Variants of a minibinder against a Shewanella ATP-binding protein

The target was an ATP-binding protein from Shewanella: MNTRTFHKQYISNLDASRHAAEDIVPFWQLLALDEGIISQMELCLVEVVNNVFEHAYGNHVGSSFDIRSYLNSKQQLIIEISDYGSAMPKHILDHLPSAAFIEPVEDDPSTWLQSNRGLKIVQQLTDKLEYISKNNCNTFRMLKETL

The starting minibinder was: GNTLVITVWPARTGLGYFLRVEKKRNGEVKEKQRLLFKNAKRLLRALEKLKAPTTDPVSEIIVYSDEEIEKKVKEILSQ

Modelled complex:
Amino acid sequence: MNTRTFHKQYISNLDASRHAAEDIVPFWQLLALDEGIISQMELCLVEVVNNVFEHAYGNHVGSSFDIRSYLNSKQQLIIEISDYGSAMPKHILDHLPSAAFIEPVEDDPSTWLQSNRGLKIVQQLTDKLEYISKNNCNTFRMLKETL
Amino acid sequence: GNTLVITVWPARTGLGYFLRVEKKRNGEVKEKQRLLFKNAKRLLRALEKLKAPTTDPVSEIIVYSDEEIEKKVKEILSQ
């Protein structure tokens, strides 16, 4: 059994980010990561899990998502959050590094506007943020240097 | 009108408190904000500033913390 890999499925709802943090933070602590890094990654986790609820699932309870996390051979913390809901437009994510120029989506007051600030925080606190949408599965992949 | 739902929970690291503010109208969330405060003192100070004269009324307070923090949060937001 690989004890260096976290994997758990959750039901998406408003409280899922709190419950996910309750499970995954002890795992990160067992990896002996710096407490400041763990605190930053807890915030990133909360923002991405809420993005799944708000955007991928449109604030509807009941759909599931998966969280995977591990420390790779280069001592980089990987966090993957996968859902099966509506995908985000890829060009918006590709422009997150220049997020100061992303316009608010004013003509569609959906859950998307509520999550835009959160993804900017994730982009700033992680060393790499990727979004992969294929085979009806959307995955946020975060990478954090731990050294 | 608009009402506010306030949710507070401790960070699992033990290094602070999350605050979520939801602005609702007719049961629909119109706006959300989340913050992480380094300690209870900063959280409580921020909640007092959240009560600006033009602030919408708080309709619900949810606290997933110890009784001392819950009591203080509710005292501030009920004034």

All structures and binding effects were predicted by computer rather than measured.

1. The first trial, R12A, was predicted to bind far better than the start. Arg12, in a binder loop, had lain against the target's helical residues Ala21, Glu22 and Val25, with a backbone hydrogen bond to Glu42. Alanine kept all of these contacts, which suggested that a methyl group sufficed and the long, charged side chain was a burden. This variant became the current lead.

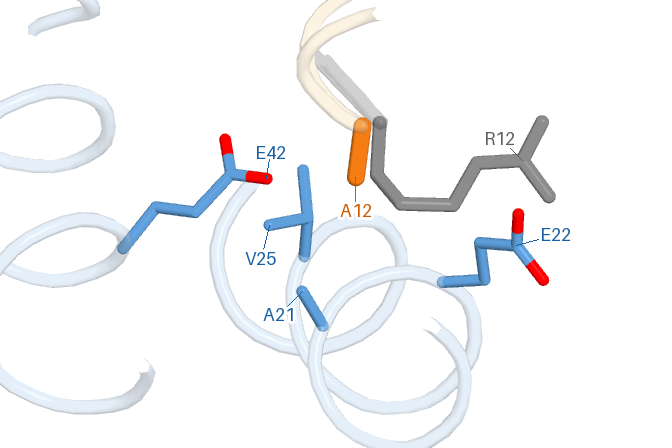
R12A beside target Ala21, Glu22, Val25 and Glu42, with the old side chain gray, the new one orange and target residues blue. Only one of the repeated predictions is pictured each time, with dashes for its possible hydrogen bonds; the text counts only contacts that most of the models share.

2. W9Q/A12R ranked far lower than the current lead. Trp9, on the binder's first strand, had rested against target Arg18, but the variant could not be placed on the target with confidence. Restoring arginine undid the previous gain, and losing the indole ring may have added to the damage.

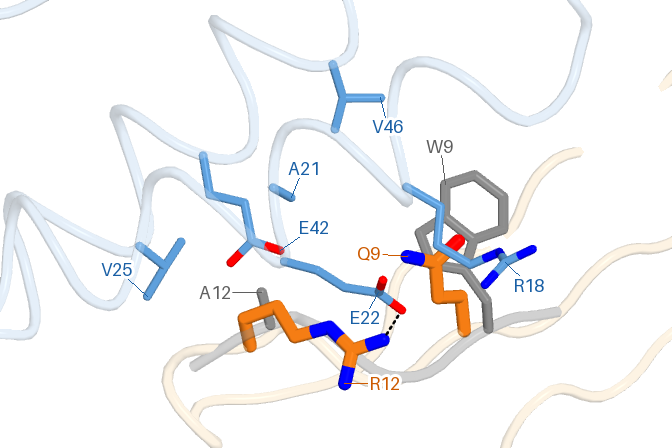
W9Q/A12R with target Arg18, Ala21, Glu22, Val25, Glu42 and Val46.

3. With L4S/E31W, predicted affinity stayed about level. On the binder's first strand, Leu4 had only grazed target Leu113, and serine made no lasting contact. On the third strand, Glu31 had met Leu113, while tryptophan reached target Trp112 as well. Binder Gln33 lost Leu113, however, so gains and losses may have canceled. Neither mutation was kept.

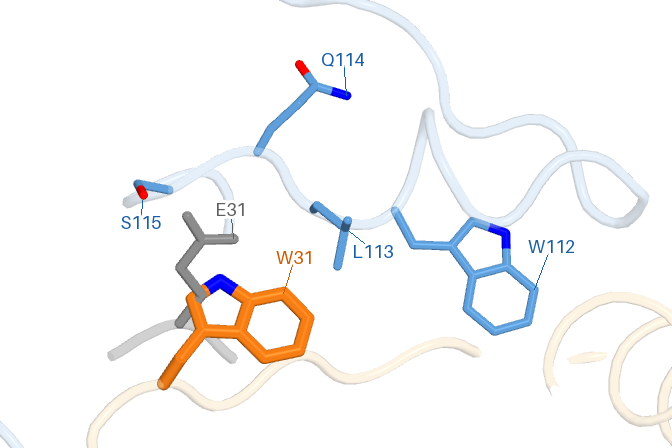
E31W near target Trp112, Leu113, Gln114 and Ser115.

4. P53F was computed to be favorable. Pro53, in the binder's helix, had made no stable contact, whereas phenylalanine settled against Pro109 and Ser110 in a target loop. Aromatic rings pair well with proline, which probably helped, and removing a proline may also have steadied the binder's helix. P53F joined R12A in the current lead.

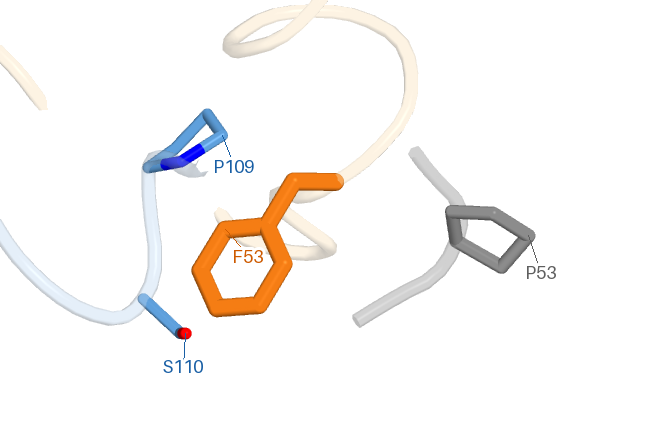
P53F beside target Pro109 and Ser110, with the old binder laid onto the new pose.

5. Predicted affinity fell with R20F. From the binder's second strand, Arg20 had leaned on target Leu14, hydrogen-bonded to its backbone and formed a salt bridge with target Asp15. Phenylalanine, with neither a charge nor a side-chain hydrogen-bond donor, held none of these contacts.

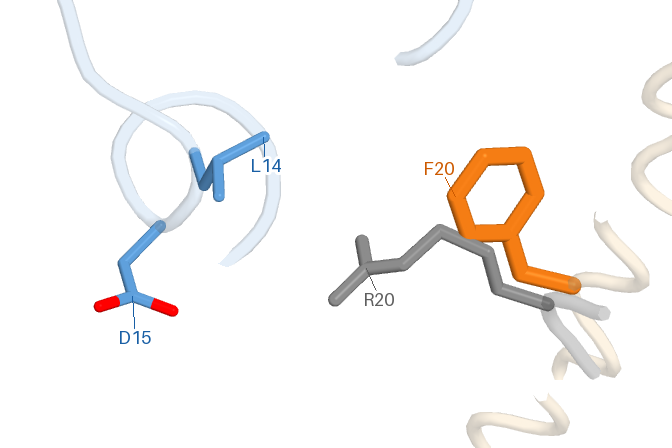
R20F with target Leu14 and Asp15.

6. R20I was expected to reduce affinity. Although an aliphatic side chain could in principle suit target Leu14, isoleucine found no steady partner, and binder Lys32 also stopped packing against target Glu54. Hydrophobicity apparently could not replace arginine's reach and polar bonds.

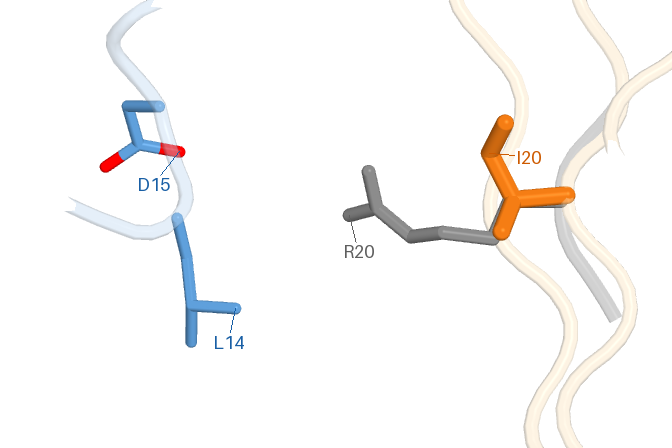
R20I beside target Leu14 and Asp15.

7. The R20T variant was predicted to bind worse. Threonine can donate a hydrogen bond, but it is short and uncharged, and the contacts with target Leu14 and Asp15 disappeared. The salt bridge from binder Arg34 to target Glu54 went too. Polarity alone did not seem sufficient here.

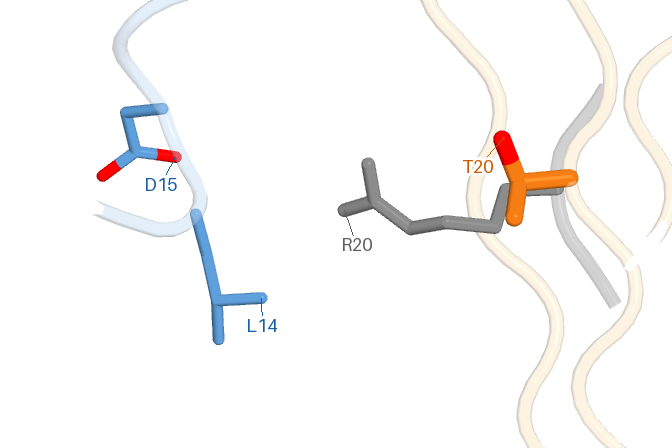
R20T near target Leu14 and Asp15.

8. F18M/Y64A was computed to be strongly unfavorable. Phe18, on the binder's second strand, had covered Glu42, Leu43 and Val46 on a target helix, and methionine retained only Glu42. Trimming the binder's loop residue Tyr64 removed its contact with target Arg18, while binder Thr13 lost its backbone hydrogen bond to Glu42. Either missing ring could have been responsible, or both.

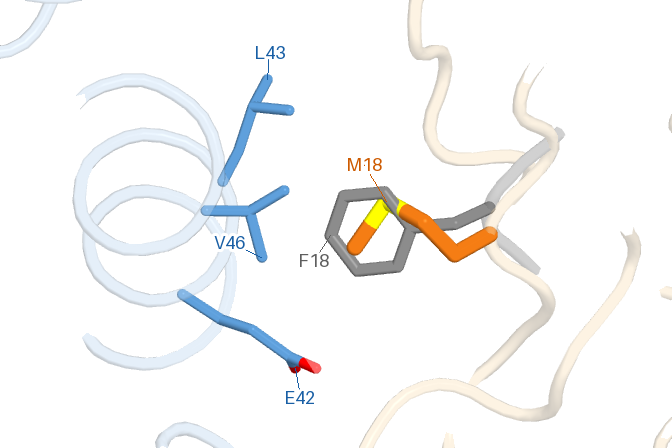
F18M against target Glu42, Leu43 and Val46.

9. A46I ranked lower than the current lead. Ala46, in the binder's helix, had sat against target Trp112. Isoleucine kept that contact and added target Glu106, and new salt bridges formed nearby. Yet binder Leu19 and Phe37 both lost Trp112, suggesting that the extra bulk disturbed a close fit around the tryptophan.

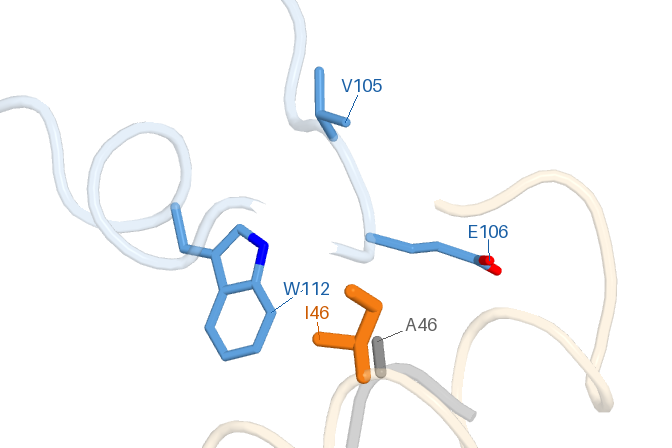
A46I with target Val105, Glu106 and Trp112.

10. For L35F/F37G, predicted affinity fell. On the binder's third strand, Leu35 had touched target Trp112, and Phe37 had touched both Trp112 and Glu106. The new Phe35 only brushed target Pro104 and Glu106, and Gly37 held nothing. Uncovering Trp112 was a plausible cause, though neither mutation was tested alone.

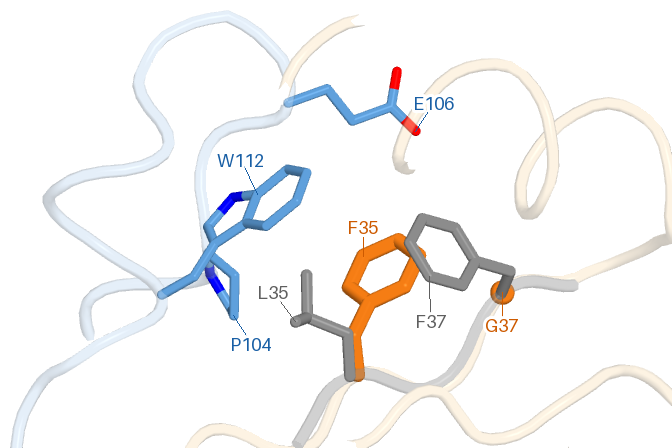
L35F/F37G near target Pro104, Glu106 and Trp112.

11. Q33Y was computed to be roughly neutral. Gln33, on the binder's third strand, had contacted target Trp112 and Leu113, whereas tyrosine met only Trp112. An aromatic ring brought no evident advantage here, and the current lead was retained.

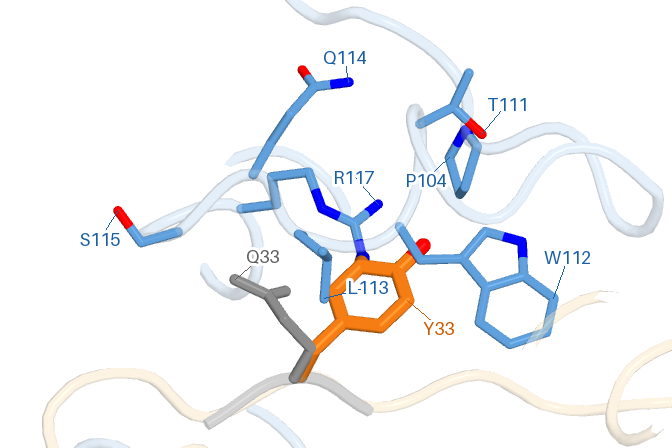
Q33Y among target Pro104, Thr111, Trp112, Leu113, Gln114, Ser115 and Arg117.

12. The pair A46I/F53W was predicted to bind worse. In the binder's helix, Ile46 scarcely met target Trp112, against which alanine had fitted, and Trp53 kept target Pro109 but gave up Ser110. Since A46I had already ranked lower alone, the effect of the larger ring at position 53 remained uncertain.

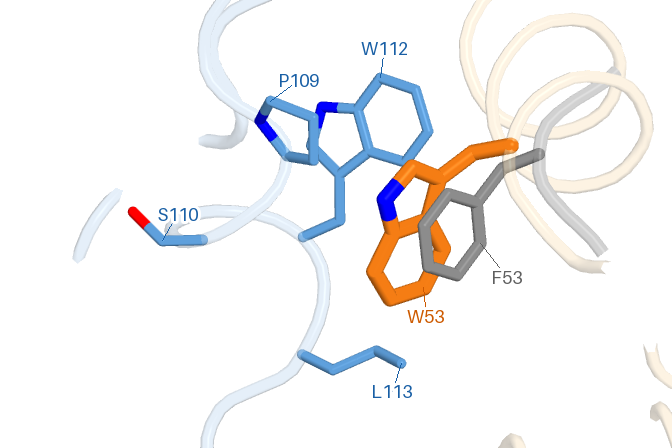
F53W with target Pro109, Ser110, Trp112 and Leu113.

13. R20I/E22M was expected to reduce affinity. Isoleucine again forfeited the bonds to target Leu14 and Asp15. Further along the second strand, binder Glu22 had only skimmed Leu14, and methionine made no lasting contact. The loss of Arg20 was probably enough to explain the result.

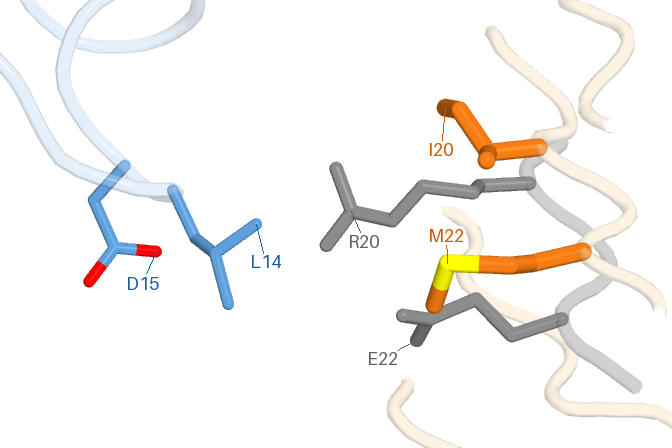
R20I/E22M beside target Leu14 and Asp15.

14. R20Y was computed to be unfavorable. Despite its hydroxyl group, tyrosine engaged neither Leu14 nor Asp15 on the target, and binder Thr13 lost its backbone hydrogen bond to target Glu42. Aromatic, aliphatic and small polar replacements had now all ranked lower, pointing to a need for arginine's combination of length and charge.

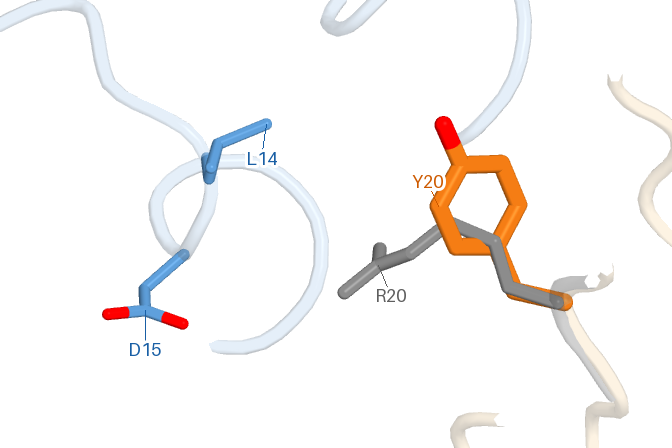
R20Y with target Leu14 and Asp15.

15. Predicted affinity rose with K32R/L36F, both on the binder's third strand. Arg32 reproduced the lysine's contacts with the target, lying against Leu14, forming a salt bridge with Glu54 and hydrogen-bonding to Asn59. Leu36 had rested on target Leu43, whereas phenylalanine lightly touched Ser39, Leu43 and Glu106. These contacts did not explain the gain, and neither mutation could be credited alone. Both entered the current lead.

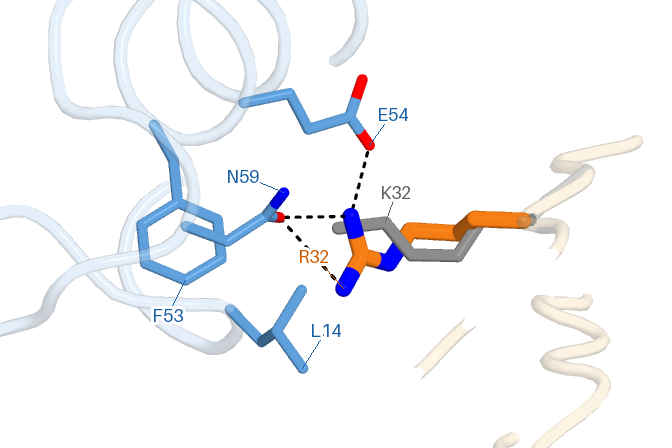
K32R near target Leu14, Phe53, Glu54 and Asn59.

16. A11E was predicted to bind far worse. Ala11, in the binder's loop, had barely reached target Glu42. Glutamate gained a hydrogen bond to target Ser39 but brought its negative charge close to that of Glu42. Binder Ala12 also lost target Glu22, and binder Leu15 lost target Glu35, so repulsion probably unsettled the loop.

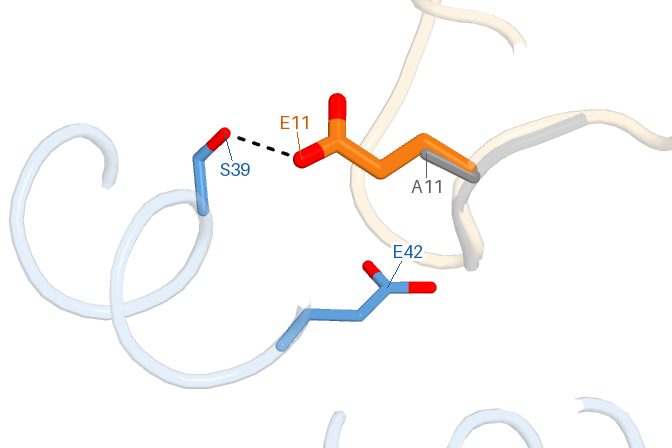
A11E beside target Ser39 and Glu42.

17. E22R/Y64R ranked lower than the current lead. At binder position 22, arginine grazed target Leu14 much as glutamate had. Arg64 kept the tyrosine's contact with target Arg18 and gained a salt bridge to Asp15, but it set a positive charge beside Arg18. That repulsion may have outweighed the new bridge, although binder Arg32 also lost Leu14 and the mutations were not separated.

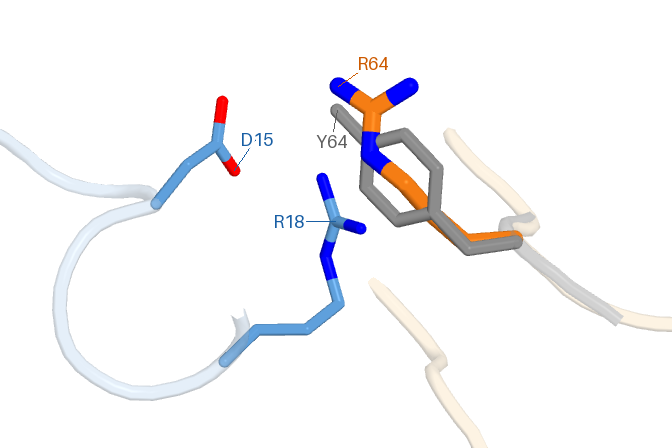
Y64R with target Asp15 and Arg18.

The best design overall came from trial 15. It carried R12A/K32R/L36F/P53F, had a confidently modelled interface and ranked far higher than the start.

Its sequence was: GNTLVITVWPAATGLGYFLRVEKKRNGEVKERQRLFFKNAKRLLRALEKLKAFTTDPVSEIIVYSDEEIEKKVKEILSQ

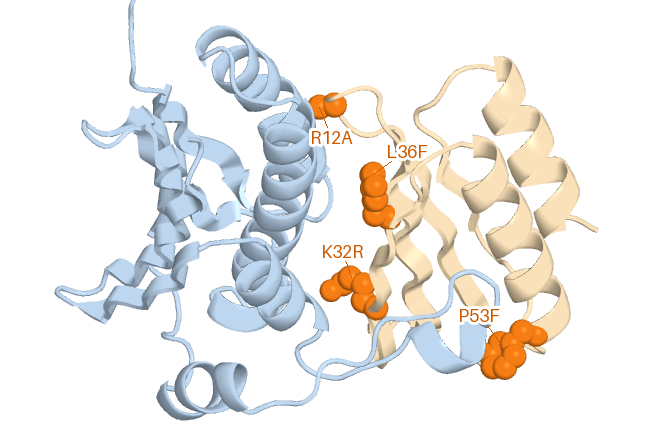
The whole final complex, with the target pale blue, the binder pale orange and side chains that differ from the start as orange spheres.

Against the target's helices, the predictions favored a binder loop with small side chains: alanine at positions 11 and 12, with Ala12 and Thr13 making backbone hydrogen bonds to target Glu42. Aromatic residues accompanied this loop, with binder Phe18 over target Leu43 and Val46, and binder Trp9 and Tyr64 against target Arg18, although these rings were changed only in paired mutations.

Near the target's acidic residues, the favored side chains were long and positive. Binder Arg20, beside target Leu14 and Asp15, outranked every replacement tried, though its salt bridge was absent from the final model. Lysine or arginine at binder position 32 paired with target Glu54, and the unmutated Arg34 bridged to target Glu47 and Glu54. At the target loop bearing Trp112, the predictions favored a close hydrophobic fit, with binder Leu19, Leu35, Leu50 and a small Ala46 around the tryptophan, and binder Phe53 on target Pro109 and Ser110.

The predictions argued against glutamate at binder position 11, arginine at 12, extra bulk at 46 and any of the tested substitutes for Arg20. Less directly, they also argued against stripping the rings from positions 9, 18, 37 and 64. New contacts were a poor trade when they came with like charges side by side or with looser packing around target Trp112.